Side-chain preferences of a nanobody directed at TusB

A helical tyrosine, offering both an aromatic face and a hydrogen-bonding hydroxyl, is the most distinctive residue of the site examined here. It belongs to the target, the sulfurtransferase complex subunit TusB from Alkalimarinus, and lies between acidic and nonpolar neighbours. The binder is a nanobody (VHH) of 118 residues.

Target sequence: MTTLHILNRSPKQPQPASQCARFYSNNDSVLLIEDAVYYATSATYQRLLNPFQLRKNQPTPTVYALVEDLEARGLASLIHSDIKPISYDQFVDLTVTHDKTSSWY

Starting nanobody: QVQLVQSGGGLVQAGGSLRLSCAASVRISSILTMGWYRQAPGKQRELVADIFSSGKTNYADSGKGRFTISRDNAKNTVYLQMNRLKPEDTAVYYCHALVRGSRLELAWGQGTQVTVSS

Numbering is sequential along each chain and follows no antibody convention. At the outset the tyrosine, Y88, meets binder residues L32 in CDR1 and L98 and R100 in CDR3. Other CDR3 residues reach the target's E34, F91, V92, T95 and Y105, while the nanobody framework covers V92 and V96 of TusB. Each candidate is made from the best design so far, called the incumbent, and is compared with it. All structures and outcomes are computational predictions, and none has been checked by experiment.

1. The first candidate changes R to G at position 100 in CDR3, where the arginine forms a salt bridge with target D69 and a hydrogen bond with Y88. The mutation is predicted to be very harmful, and the starting design remains the incumbent. The variant cannot be placed reliably on TusB. Glycine can make neither side-chain interaction and may also loosen the loop.

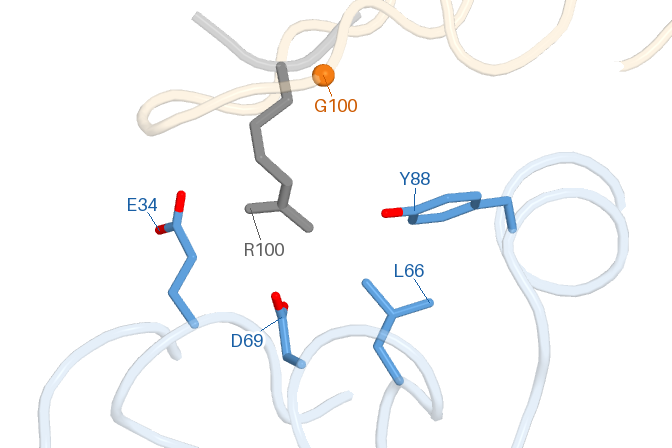
R to G at position 100, overlaid on the earlier pose, with the old side chain in gray, the new residue in orange and target E34, L66, D69 and Y88 in blue. Throughout, dashed lines are the polar contacts of just the one model drawn; the discussion ignores those that don't recur across predictions.

2. In CDR2, a phenylalanine resting against target D89 is mutated, F to L at position 52. This candidate comes out ahead in the prediction and becomes the incumbent. L52 has no persistent partner on the target, so the benefit may come from withdrawing a bulky ring from a carboxylate that is better left hydrated.

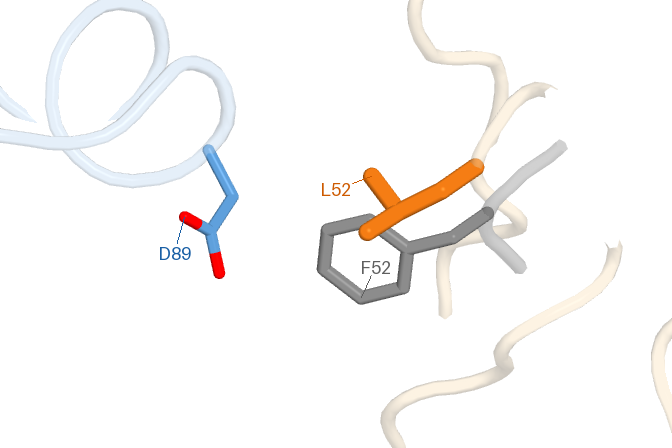
F to L at position 52, shown with target D89.

3. The next mutation is L to I at position 98, a CDR3 site lying against the target's Y88 and F91. Predicted affinity falls sharply, and the candidate is set aside. I98 keeps both partners and adds V92. Binder T33 now touches Y88, and binder Y37 and N58 gain hydrogen bonds to target D93 and D89, respectively, but R100 loses its hydrogen bond to Y88. Branching close to the backbone may shift CDR3 at a cost the added contacts do not repay.

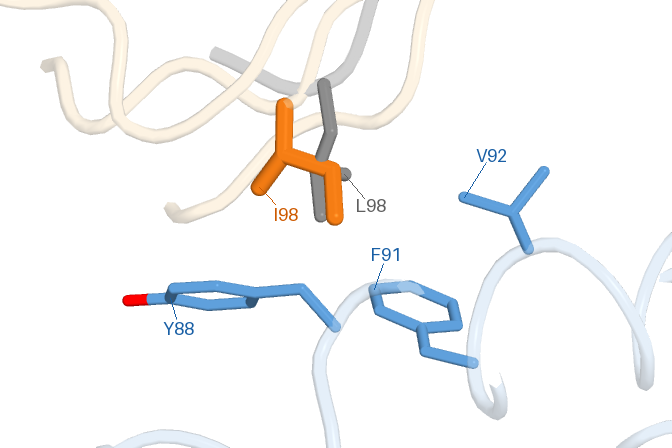
L to I at position 98, beside target Y88, F91 and V92.

4. Three mutations are combined: L to D at position 32 and T to L at position 33 in CDR1, with L to I at position 98. In the incumbent, L32 leans on target Y88, T33 only grazes Y88 and V92, and L98 meets Y88 and F91. The combination is predicted to stabilize the complex, and all three are carried forward. D32 adds a hydrogen bond to Y88, L33 settles against that residue, and I98 extends to V92. Binder L104 gains packing with E34, while R45 leaves V96 and R100 loses a salt bridge it had made with E34. A closer fit around Y88 is a plausible cause, although this comparison cannot credit any single mutation.

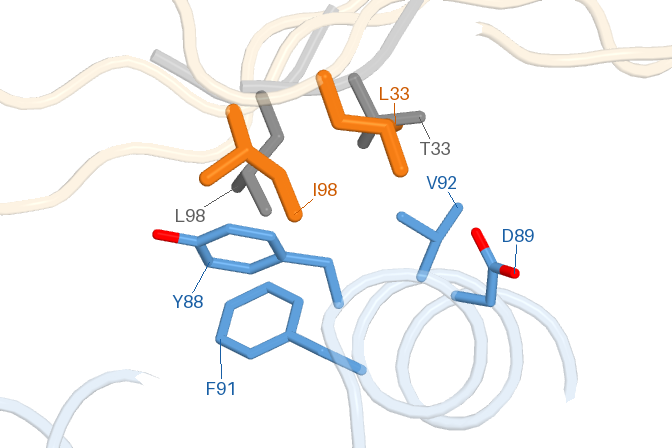
L to I at position 98 and T to L at position 33, with target Y88, D89, F91 and V92.

5. This candidate changes I to D at position 28, a CDR1 site with no lasting contact to TusB. The mutation is predicted to be helpful and joins the incumbent. D28 also stays clear of the target, so contacts do not explain the gain. Aspartate may simply suit the loop or its solvent environment better.

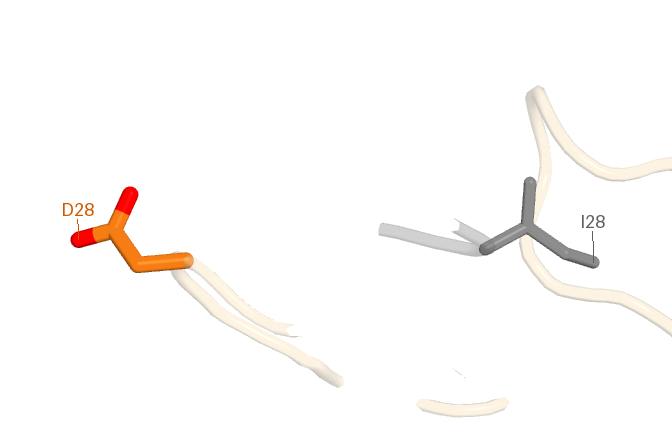
I to D at position 28, with the earlier binder overlaid on the new pose and no target residue near enough to draw.

6. A reversion, I to L at position 98, alters the side chain that touches target Y88, F91 and V92. Predicted affinity is essentially unchanged, and the incumbent keeps I98. Leucine reaches the same residues. The isomers appear interchangeable here, which suggests that the penalty in candidate 3 depends on its surroundings, perhaps the original CDR1.

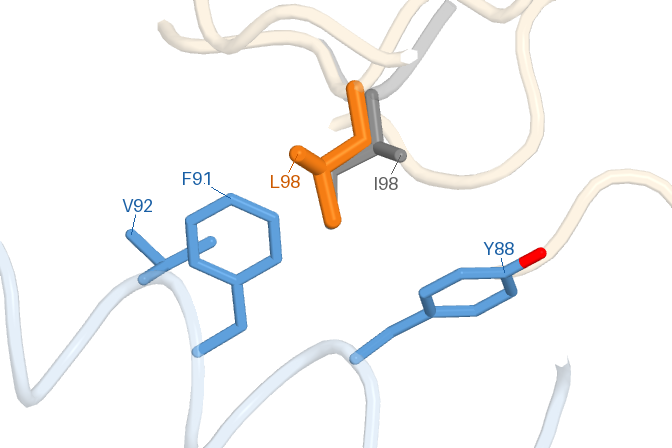
I to L at position 98, against target Y88, F91 and V92.

7. Further along CDR3, the mutation L to W at position 106 replaces a leucine seated on target F91, V92 and T95. The candidate comes out far behind in the prediction. Tryptophan retains F91 and reaches target I6 but gives up V92 and T95. Binder L104 also parts from F91, although Y37 gains a hydrogen bond to D93. The indole is probably too large to sit where leucine does.

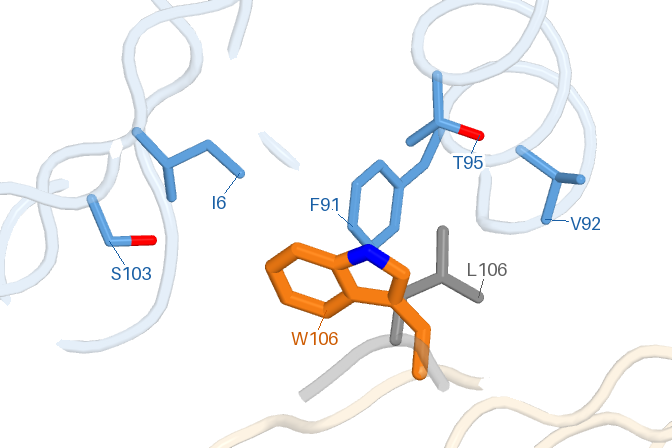
L to W at position 106, among target I6, F91, V92, T95 and S103.

8. The mutation D to L at position 32 removes an aspartate that both touches and hydrogen-bonds to target Y88. It is predicted to destabilize the complex and is not retained. Leucine still touches Y88 but cannot form the bond. Binder R100 trades its own hydrogen bond to Y88 for a salt bridge with E34, and both I98 and L104 lose F91. This isolated reversion supports a contribution from D32, possibly through the seating of CDR3.

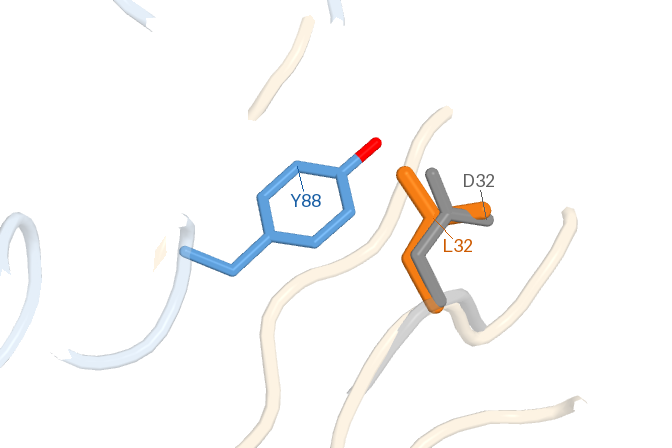
D to L at position 32, next to target Y88.

9. The same aspartate, with its hydrogen bond and packing to target Y88, is now mutated D to Y at position 32. The result is inferior by the score, so D32 stays. The new ring contacts Y88 without a hydrogen bond. Again R100 exchanges its bond to Y88 for a salt bridge with E34, and L104 leaves F91. A larger, more hydrophobic residue here seems to disturb the neighbouring loop.

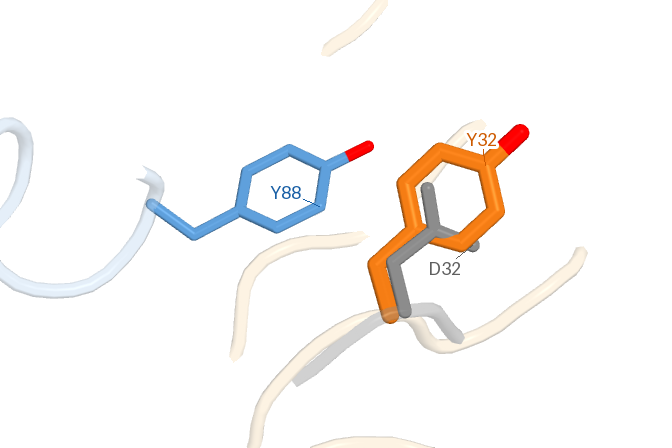
D to Y at position 32, next to target Y88.

10. The mutation R to G at position 100 is applied to the present incumbent, in which the arginine still pairs with target D69 and hydrogen-bonds to Y88. Predicted affinity falls steeply, and the arginine is kept. As in candidate 1, no dependable binding arrangement emerges. The changes accumulated elsewhere apparently cannot substitute for this polar anchor.

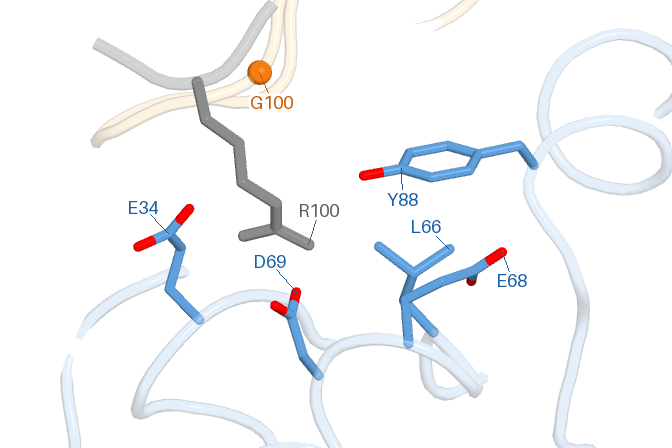
R to G at position 100, with target E34, L66, E68, D69 and Y88.

11. This candidate changes L to I at position 33, where the leucine lies against target Y88. It comes out behind in the prediction and is discarded. Isoleucine maintains that contact, but the incumbent's hydrogen bond from binder N58 to target D89 disappears. Since the two side chains are similarly hydrophobic, shape is the likelier cause.

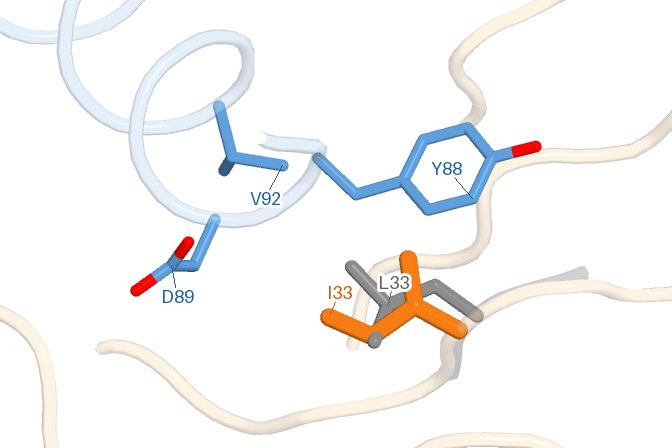
L to I at position 33, near target Y88, D89 and V92.

12. The leucine covering target F91, V92 and T95 is mutated L to Y at position 106. The change is predicted to be strongly harmful, and the incumbent stands. Tyrosine keeps F91 and T95 and both touches and hydrogen-bonds to target T101, while binder Y37 bonds to D93. Contact with V92 is lost, however, and the added polar interactions seem unable to offset a poorer nonpolar fit.

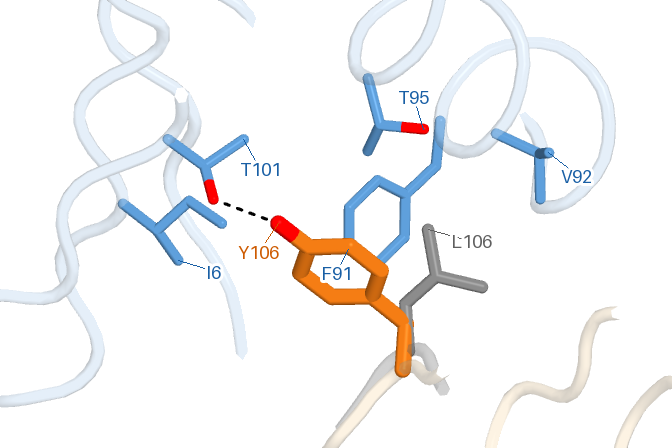
L to Y at position 106, among target I6, F91, V92, T95 and T101.

13. This candidate joins L to V at position 33 with two CDR3 mutations, H to T at position 96 and R to L at position 103. Beforehand, L33 contacts target Y88, H96 contacts V92, and R103 lies along Y105 and hydrogen-bonds to it. The set is far inferior by the score and is rejected. V33 still meets Y88, T96 makes no consistent contact, and L103 touches target S103 and Y105 without the hydrogen bond. Binder Y37 loses V96 and N58 loses its bond to D89, although R100 gains a salt bridge to E34 and D50 escapes the like charge of D89. Thinner contact at several points may explain the result, but the mutations cannot be judged separately.

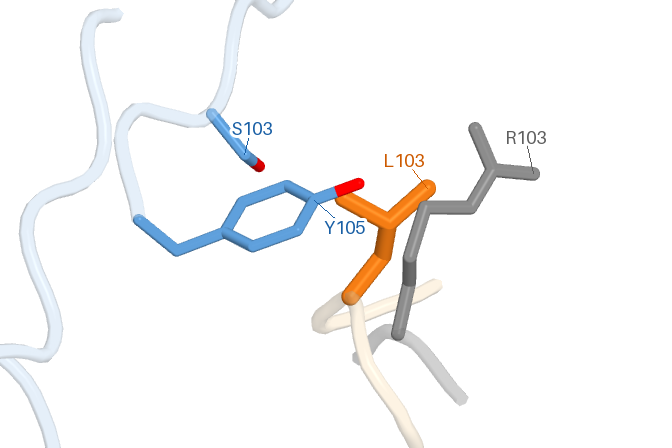
R to L at position 103, with target S103 and Y105 and the earlier binder overlaid on the new pose.

14. The mutation L to F at position 106 again replaces the side chain resting on target F91, V92 and T95. It is predicted to destabilize the complex greatly, and leucine remains. Phenylalanine contacts target I6, F91, T95 and T101 but, like tryptophan and tyrosine, misses V92. Because this ring has no polar group, aromatic size and flatness are the probable shared difficulty.

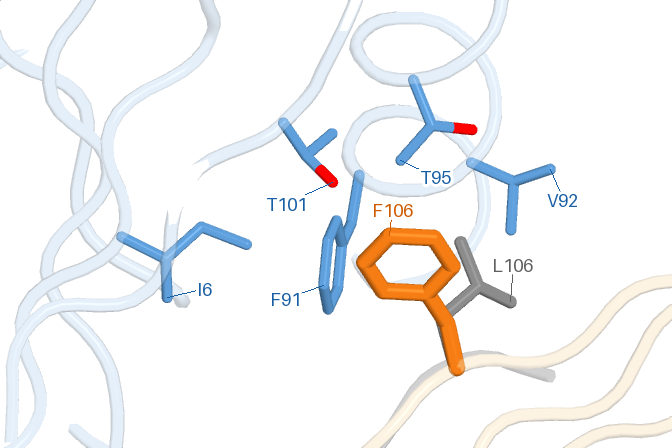
L to F at position 106, among target I6, F91, V92, T95 and T101.

15. Here L to Y at position 52 accompanies R to G at position 103 and L to I at position 104. In the incumbent, L52 just brushes target Y88, and R103 touches and hydrogen-bonds to Y105. L104 fits against I33, E34 and F91, with a backbone hydrogen bond to E34. The candidate comes out well behind in the prediction, and nothing is carried forward. G103 loses Y105 and only skims target N8, I33 and E34, while I104 contacts I33, Y88 and F91 but relinquishes E34. Binder Y52 and R100 gain packing with Y88, and Y37 bonds to D93. The weakened hold on the target's loops may account for the large drop, though the ring at position 52 could also contribute.

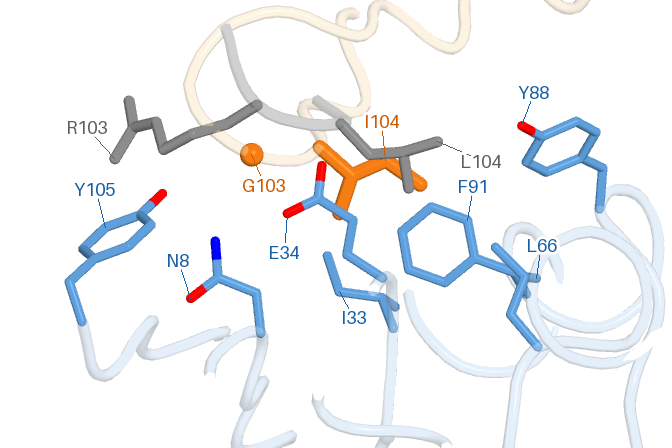
L to I at position 104 and R to G at position 103, with target residues including I33, E34, Y88, F91 and Y105.

16. The mutation D to N at position 32 converts the carboxylate that touches and hydrogen-bonds to target Y88 into an amide. It is predicted to be harmless but brings no clear gain, so D32 is retained. Asparagine contacts Y88 without the hydrogen bond, R100 gains packing with Y88, and N58 loses its bond to D89. Neither the charge nor the direct bond therefore seems essential. What distinguishes aspartate and asparagine from leucine and tyrosine may be a compact polar shape that leaves R100 bonded to Y88.

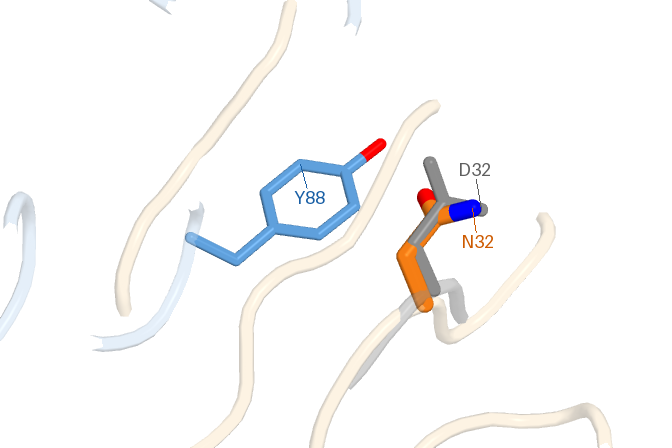
D to N at position 32, next to target Y88.

The best design overall is candidate 5, which comes out far ahead of the starting nanobody in the prediction and has a confidently modelled interface. It carries I to D at position 28, L to D at position 32, T to L at position 33, F to L at position 52 and L to I at position 98.

Final nanobody: QVQLVQSGGGLVQAGGSLRLSCAASVRDSSIDLMGWYRQAPGKQRELVADILSSGKTNYADSGKGRFTISRDNAKNTVYLQMNRLKPEDTAVYYCHAIVRGSRLELAWGQGTQVTVSS

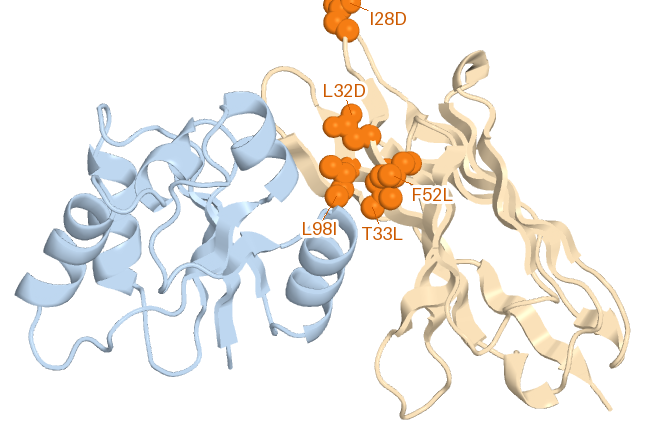
The whole final complex, with TusB in pale blue, the nanobody in pale orange and the side chains that differ from the start as orange spheres.

The predictions favor a binder that surrounds target Y88 and covers the adjoining nonpolar surface of F91, V92, T95 and V96. Around the tyrosine, they call for arginine at binder position 100, which also pairs with target D69, a small polar residue at 32, and leucine in preference to isoleucine at 33. With the revised CDR1, position 98 accepts either leucine or isoleucine. The nonpolar surface is matched by leucine at 106, alongside binder H96 and the framework residues Y37 and W108. Binder R103 and L104 hold the target's loops at Y105 and E34 and appear worth preserving, although they, like H96, are varied only in combination. Away from the main contacts, leucine is favored over phenylalanine at 52 and aspartate over isoleucine at 28.

The predictions disfavor glycine at 100, aromatic rings at 106, and leucine or tyrosine at 32. They also argue against changes that cost R100 its hydrogen bond to target Y88, even when new contacts appear elsewhere.